# Mutations in a nanobody designed against 4a-hydroxytetrahydrobiopterin dehydratase

The starting design is a 114-residue nanobody (VHH), modelled against a mostly helical surface of 4a-hydroxytetrahydrobiopterin dehydratase from Trebonia sp. All structures and binding effects described here are computed predictions, not experimental measurements.

Target sequence: MDKLTSQQVTAELGTTPGWDVADGQLTRTVTRKDFRDALLYVNAIGYLAEQANHHPDIAITSWNKVTLHLVTHSAGGLTAKDFALARQISELG

Starting binder sequence: QVQLQESGGGLVQAGGSLRLSCAASGSSIRGLYVGWYRQAPGKQREFVAISDDEYAIYAGSVKGRFTISRDNAKNTVYLQMNSLEPEDTAVYYCNVWRSGGEYWGQGTQVTVSA

Predicted starting complex, target first:
Amino acid sequence: MDKLTSQQVTAELGTTPGWDVADGQLTRTVTRKDFRDALLYVNAIGYLAEQANHHPDIAITSWNKVTLHLVTHSAGGLTAKDFALARQISELG
Amino acid sequence: QVQLQESGGGLVQAGGSLRLSCAASGSSIRGLYVGWYRQAPGKQREFVAISDDEYAIYAGSVKGRFTISRDNAKNTVYLQMNSLEPEDTAVYYCNVWRSGGEYWGQGTQVTVSA
Repeated sequence: MDKLTSQQVTAELGTTPGWDVADGQLTRTVTRKDFRDALLYVNAIGYLAEQANHHPDIAITSWNKVTLHLVTHSAGGLTAKDFALARQISELG
Repeated sequence: QVQLQESGGGLVQAGGSLRLSCAASGSSIRGLYVGWYRQAPGKQREFVAISDDEYAIYAGSVKGRFTISRDNAKNTVYLQMNSLEPEDTAVYYCNVWRSGGEYWGQGTQVTVSA
């Protein structure tokens, strides 16, 4: 999977609402109902990550906030794989 | 340690409904994450839904149509599938994550005809 150019990242981001790029990584913070819901949400993300064989950094902070980071380390930057997983995560309900 | 048995699959016409059951034995499912995956021929296993005792989260392709629930007294998890589409055709698996790994059932076939 090839590293995306800055123009390609901008285009992909336009179809990936709720996500931002910071420090070369695709990032999102989601506020959940409570800590239990945050843990379940993290587990759902885990199932998607295993399915995709592509794994975000995941943190729960402030008891109900889930912060996600995606990057393709082997490509040295963002790839279509990062955006595809980000969109699947956004569709979780 | 945990054994899982799915049932309730079958043939149904598009627009129809099925209710799958996942009966657990060997250990209680109370307090555990229980999930559903599916696999169509020639495709990767696809996440469907996960729940604990209080909350559930669904993949985008099934939310609004599928509902996961559980009956801890019967040690059983259910997947109610409504408004079925031919694309839902797959073998459906339940699983449990716990210390020492994941445990999977044998699967139950769901076939949705046009």

Residues are numbered sequentially along each chain, without an antibody numbering scheme.

The binder sits on the target mainly through CDR2 and the neighbouring framework. Its F47, I50 and I57 cover a hydrophobic patch formed by target L40, Y41, A44, Y47, L48 and L92, while Y33 of CDR1 rests on target L40 and N43. Binder Y37, N95 and W97 gather around target Y47. At one edge, binder D52, E54 and Y55 meet a charged stretch of the target comprising K33, D34, R36 and D37. Elsewhere, the backbone of binder Y58 hydrogen-bonds to that of target G93, and binder K63 bonds to the backbone of target E91.

Each trial mutates the baseline, meaning the best design so far, and is compared with it.

## Trial 1: I57W

With I57W, the binder is predicted to bind the target less tightly. In the baseline, I57 of CDR2 lies against target L40, Y41, A44 and L92. The tryptophan variant yields no reliable pose, so its contacts cannot be described. A rigid double ring may be too bulky for the space that isoleucine fills. The mutation is discarded.

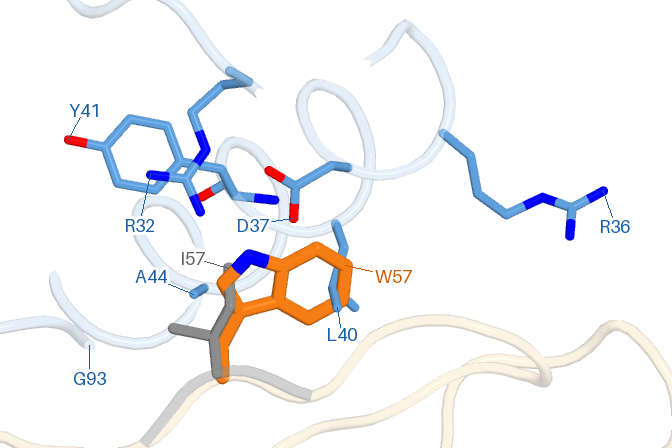
I57W laid onto the earlier design's pose near target L40, Y41 and A44, with the old side chain in gray, the new one in orange and target residues in blue. Only one of the repeated predictions is pictured each time, with dashes for its possible hydrogen bonds; only those that persist from model to model count as bonds in the text.

## Trial 2: I57V

The I57V variant is expected to engage the target less strongly than the baseline does. It too cannot be placed with confidence. Valine keeps the branching of isoleucine but is a carbon shorter, and may not reach far enough toward target L40, Y41, A44 and L92. Together with the tryptophan result, this suggests that the site is sensitive to size in both directions. The binder keeps I57.

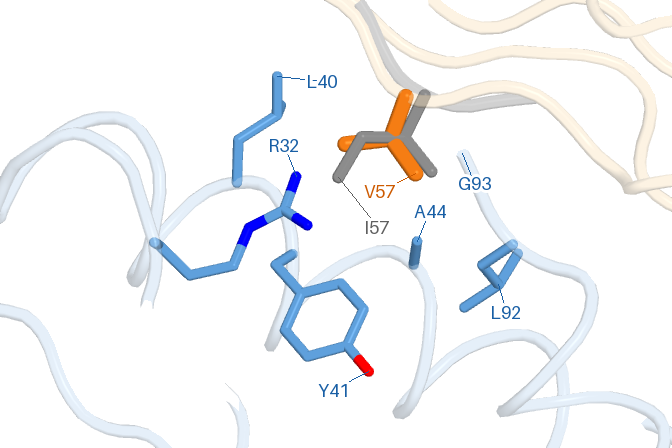
I57V with target L40, Y41, A44 and L92.

## Trial 3: Y58F

For Y58F, predicted affinity improves over the baseline. This CDR2 residue hydrogen-bonds to target G93 through its backbone both before and after the mutation, so that bond does not need the tyrosine hydroxyl. Elsewhere, binder W97 loses its hydrogen bond to target Y47. These contacts do not explain the gain. Y58F is carried forward.

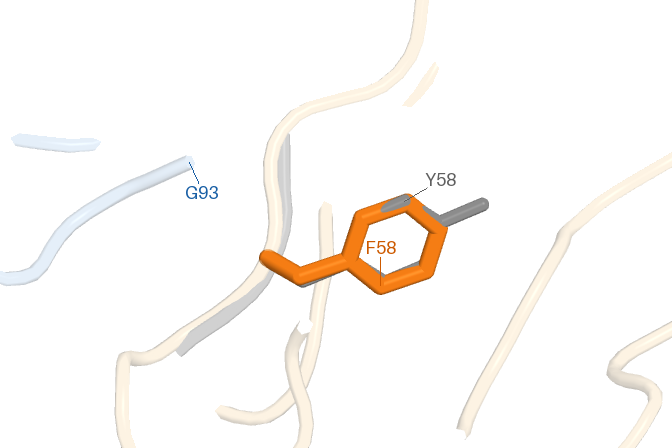
Y58F with target G93.

## Trial 4: A59V

What A59V does to modelled binding is strengthen it. Binder A59, in CDR2, only grazes target E91 and L92. Valine is just as peripheral, but also comes within reach of target L48. The hydrogen bond from binder W97 to target Y47 returns, while binder F47 stops packing against target L92.

A somewhat larger nonpolar side chain plausibly suits the rim formed by these target leucines, although such light contact makes the explanation tentative. A59V joins the baseline.

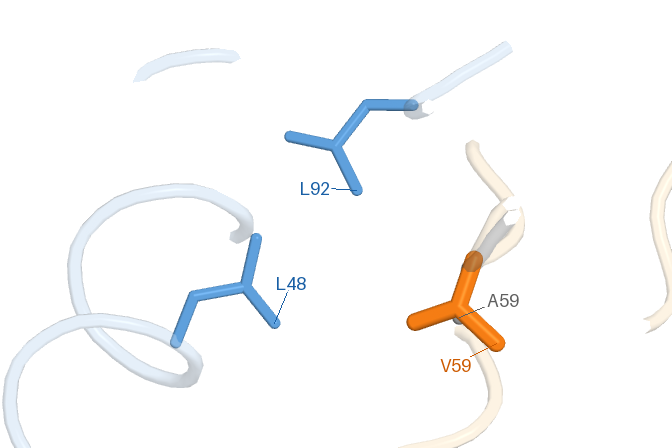
A59V with target L48 and L92.

## Trial 5: Y55D

With Y55D, the binder is predicted to hold the target more tightly. The CDR2 tyrosine lies across target K33, D34, R36 and D37 and hydrogen-bonds to D34. Aspartate gives up those contacts and forms salt bridges with target K33 and R36, at the cost of sitting near the like charge of target D37.

Nearby, binder D52 shifts its packing from target R36 to L40, and binder E54 is no longer close to the negative charge of target D34. Binder W97 again loses its hydrogen bond to target Y47. The likely lesson is that pairing with the basic side chains at this edge is worth more than covering them with a ring. Y55D is kept, making the baseline Y55D/Y58F/A59V.

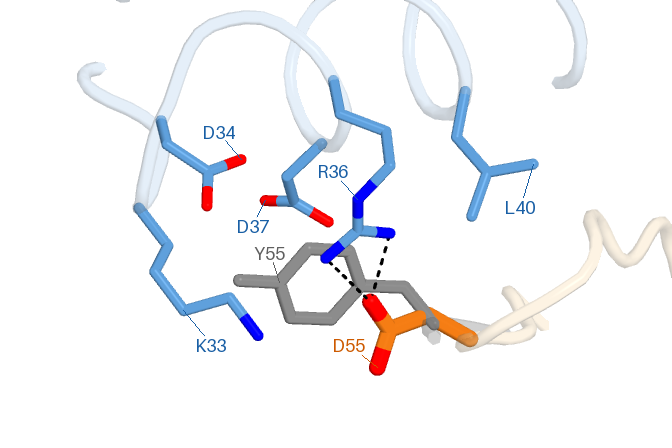
Y55D with target K33, D34, R36 and D37.

## Trial 6: Y33W

The Y33W variant engages the target less strongly than the baseline in the prediction. Binder Y33 lies against target L40 and N43, and tryptophan keeps those contacts while extending to target L39. Binder D52 regains packing against target R36, but binder W97 no longer rests on target Y47.

The larger ring may disturb the fit of other binder residues, so that wider contact at one position brings no overall benefit. Y33 stays.

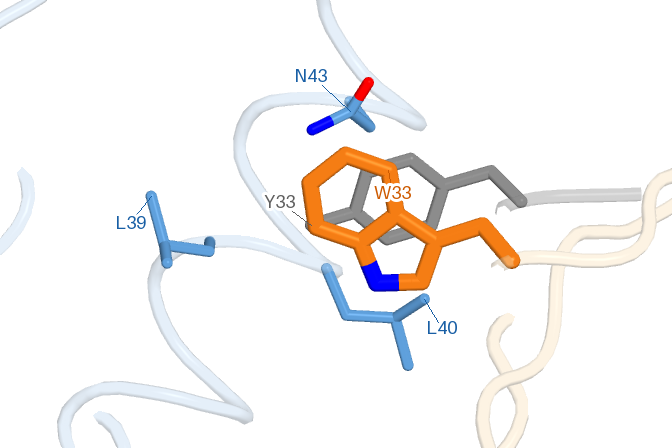
Y33W with target L39, L40 and N43.

## Trial 7: D55P/I57F

For D55P/I57F, predicted affinity falls far below that of the baseline. No dependable pose emerges. Proline removes the charge with which binder D55 pairs with target K33 and R36, and it constrains the CDR2 backbone. Phenylalanine puts a ring where binder I57 fits against target L40, Y41, A44 and L92, recalling the tryptophan of trial 1. Either mutation could be harmful, and their effects cannot be separated. Neither is kept.

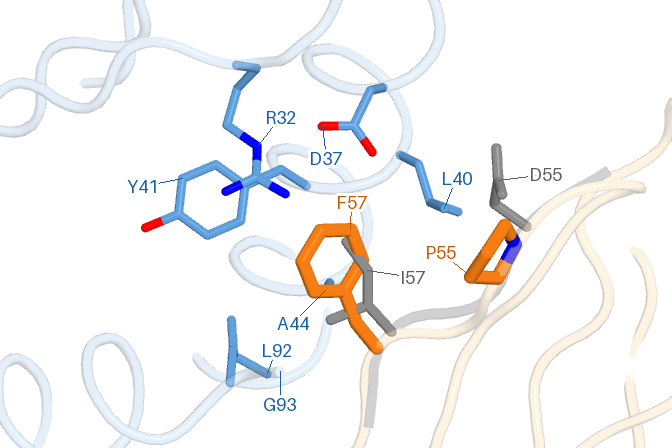
D55P/I57F with target D37, L40, Y41, A44 and L92.

## Trial 8: F58P

The computed effect of F58P is to weaken binding greatly. The model finds no convincing placement for this variant. Binder F58 meets target G93 through a backbone hydrogen bond, and proline both lacks an amide hydrogen and restricts backbone geometry. It may therefore break this pairing or distort the surrounding part of CDR2. The baseline retains F58.

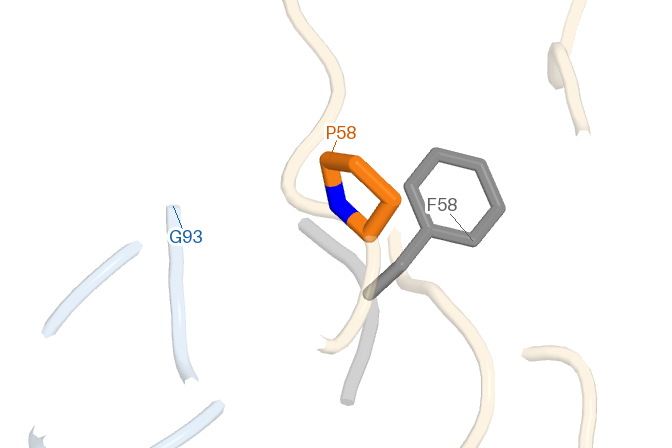
F58P with target G93.

## Trial 9: V59D

With V59D, the binder is expected to bind less tightly. Valine lightly brushes target L48, E91 and L92, whereas aspartate hydrogen-bonds to target Q88. Binder K63 also gains a salt bridge with target E91.

The new polar contacts may not repay the cost of drawing a carboxylate out of water next to the target's leucines. That reading fits the order at this position, where valine fares better than both alanine and aspartate. V59D is dropped.

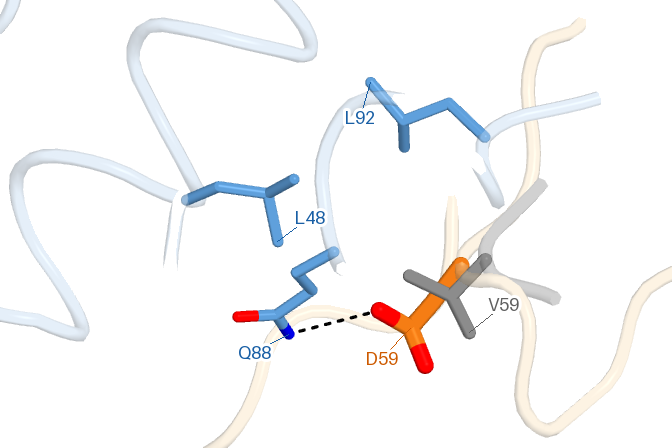
V59D with target L48, Q88 and L92.

## Trial 10: D52H

The D52H variant is predicted to engage the target far less strongly than the baseline. In this baseline, D52 of CDR2 forms a salt bridge with target R36 and packs against target L40. Histidine makes only glancing contact with either, and binder D55 loses its salt bridge to target K33.

Replacing a compact acid with a larger, mostly neutral ring seems to unsettle the charged edge beyond the mutated position itself. D52 is retained.

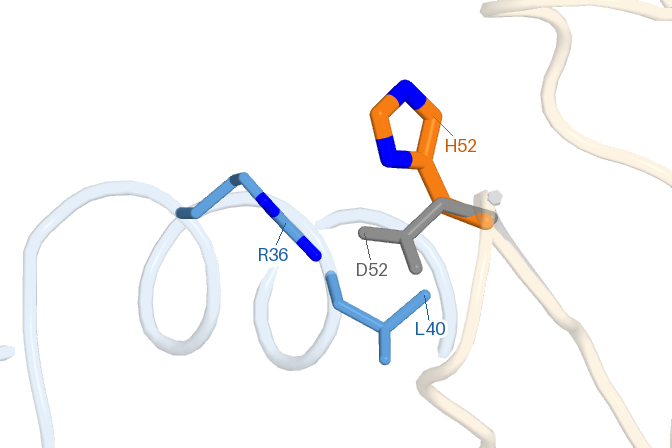
D52H with target R36 and L40.

## Trial 11: I50W

For I50W, modelled affinity is sharply diminished relative to the baseline. Binder I50, in CDR2, sits in the middle of the interface against target L40, N43, A44 and Y47. The tryptophan variant has no trustworthy pose. Isoleucine already reaches the small target A44, so a much larger side chain probably holds the surfaces apart. The mutation is discarded.

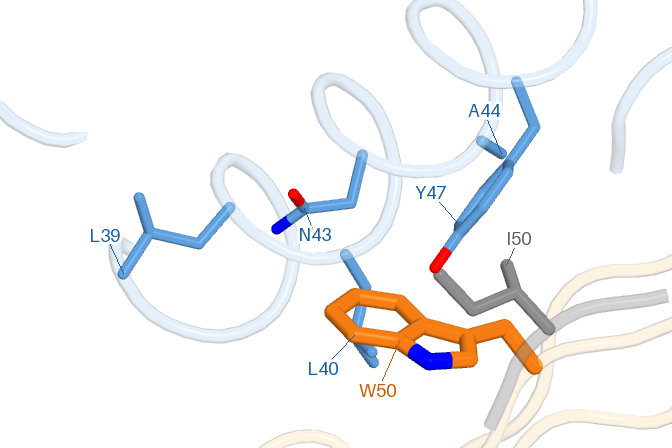
I50W with target L40, N43, A44 and Y47.

## Trial 12: D52H/W97I

What D52H/W97I does to predicted binding is weaken it severely. Here histidine rests against target R36, but lacks the salt bridge and the packing with target L40 that binder D52 provides. In CDR3, W97 lies against target Y47 and E50, whereas isoleucine only skims Y47.

D52H alone causes a large predicted loss on the same baseline, so it could account for this result, and the effect of W97I remains unclear. Neither mutation is carried forward.

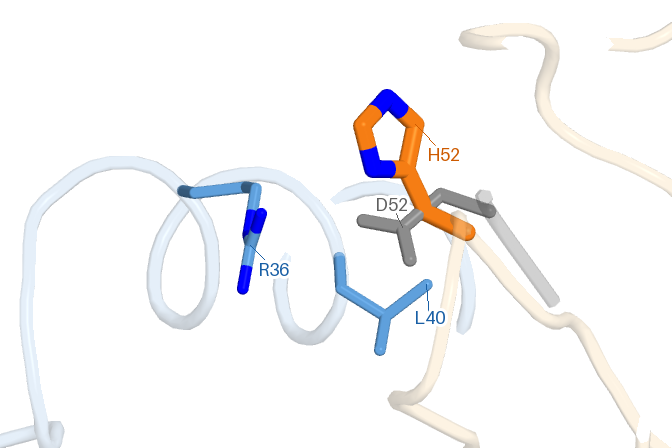
The D52H mutation of this pair, with target R36 and L40.

## Trial 13: I57L/W97Q

With I57L/W97Q, the binder is predicted to bind the target more tightly. Leucine preserves the packing of binder I57 against target L40, Y41 and A44, and exchanges contact with target L92 for G93. Glutamine gives up the packing of binder W97 against target Y47 and E50, leaving only a faint contact with Y47.

Leucine has the volume of isoleucine with different branching, consistent with a site that prefers a medium-sized aliphatic group. The result also suggests that the CDR3 tryptophan is dispensable in this setting. Neither mutation is tested alone, so the gain belongs to the pair, and both enter the baseline.

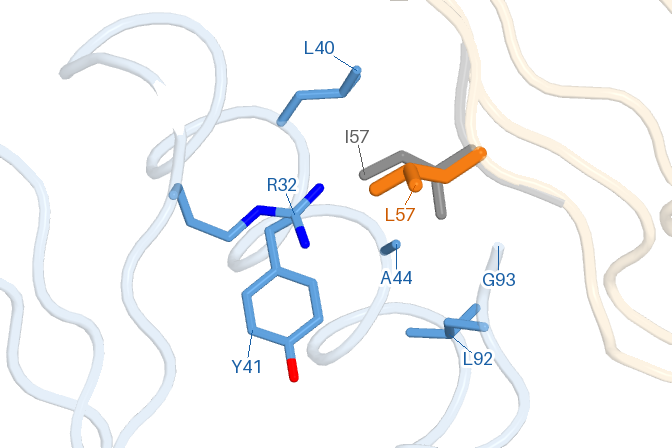
The I57L mutation of this pair, with target L40, Y41, A44, L92 and G93.

## Trial 14: A56M

The A56M variant is computed to engage the target less strongly than the baseline. Binder A56, in CDR2, is only marginally in contact with target L40 and G93, and methionine gets no further despite its length. Meanwhile, binder D52 loses its packing against target L40, and binder L57 loses its packing against target A44. The added bulk appears to shift useful neighbours while contributing little itself. A56 stays.

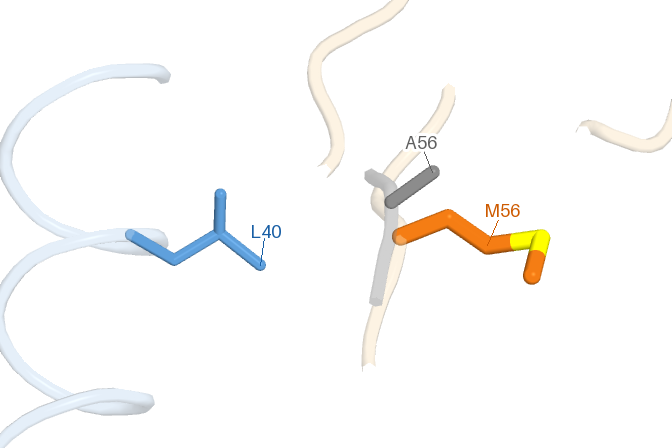
A56M with target L40.

## Trial 15: Y33G/D52S

For Y33G/D52S, predicted affinity drops far below that of the baseline. Binder Y33 packs against target L40 and N43 and, in this baseline, also hydrogen-bonds to N43. Glycine makes no stable contact with the target. Serine loses the salt bridge from binder D52 to target R36 and only grazes R36 and L40.

Binder E54 and D55 also lose their salt bridges to target R36, and E54 no longer packs against it. The collapse of this charged cluster and the loss of the tyrosine could both contribute, in unknown shares. Both mutations are rejected.

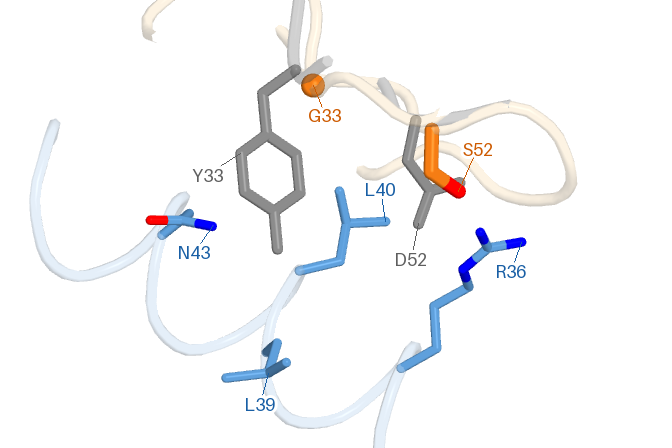
Y33G/D52S with target R36, L39, L40 and N43.

## Trial 16: F58L/N95R

The modelled effect of F58L/N95R is to weaken binding substantially. The variant cannot be reliably positioned on the target. In the baseline, binder F58 makes the backbone bond to target G93, and N95 of CDR3 is only just in contact with target Y47.

Leucine could in principle keep a backbone bond, though the ring may help to support the local structure. A long, charged arginine could crowd the region around target Y47. The trial does not distinguish these possibilities, and neither mutation is kept.

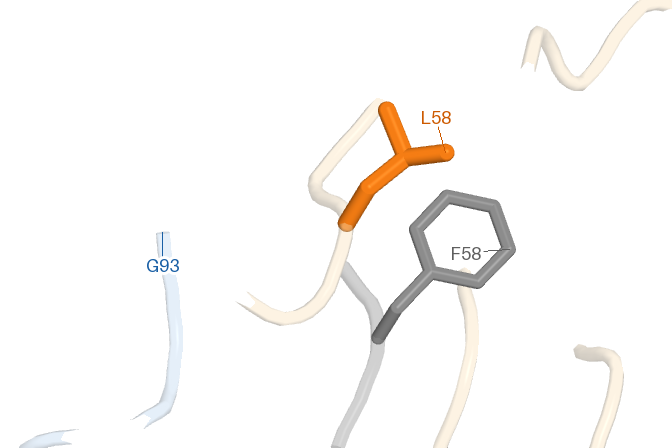
The F58L mutation of this pair, with target G93.

## The final design

The best design overall is the baseline from trial 13, carrying Y55D/I57L/Y58F/A59V/W97Q. It is predicted to bind far better than the starting design, and its interface is modelled with confidence.

Final binder sequence: QVQLQESGGGLVQAGGSLRLSCAASGSSIRGLYVGWYRQAPGKQREFVAISDDEDALFVGSVKGRFTISRDNAKNTVYLQMNSLEPEDTAVYYCNVQRSGGEYWGQGTQVTVSA

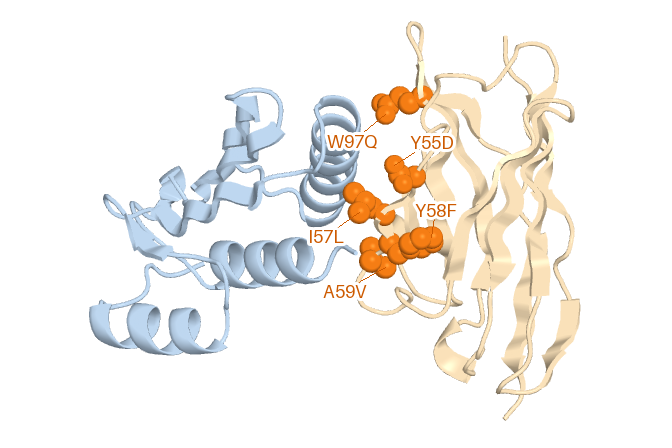
The whole final complex, with the target in pale blue, the binder in pale orange and the side chains that differ from the start as orange spheres.

## What the target wants from a binder

The predictions favor closely fitted hydrophobic side chains over target L40, Y41, A44, Y47 and L48. Binder I50 and L57 supply medium-sized aliphatic groups, flanked by the framework rings of Y37 and F47, which are not varied here. Tryptophan is disfavored at binder positions 50 and 57, as is the shorter valine at 57. At binder position 33, tyrosine covers target L40 and N43 and fares better than tryptophan.

At the charged edge, the predictions favor acidic residues. Binder D52, E54 and D55 all pair with target R36, and D55 also reaches target K33. Every variant that replaces D52 fares far worse.

Near target E91 to G93, the favored arrangement is phenylalanine at binder position 58 with its backbone bond intact, nonpolar valine at 59 and a small alanine at 56, with binder K63 bonding to the backbone of target E91. Proline at 58, aspartate at 59 and methionine at 56 are best avoided. Binder position 97 can do without its ring, at least as glutamine alongside L57. Overall, the predictions favor preserving the fit of the hydrophobic centre and the acidic cluster over adding bulk or isolated polar contacts.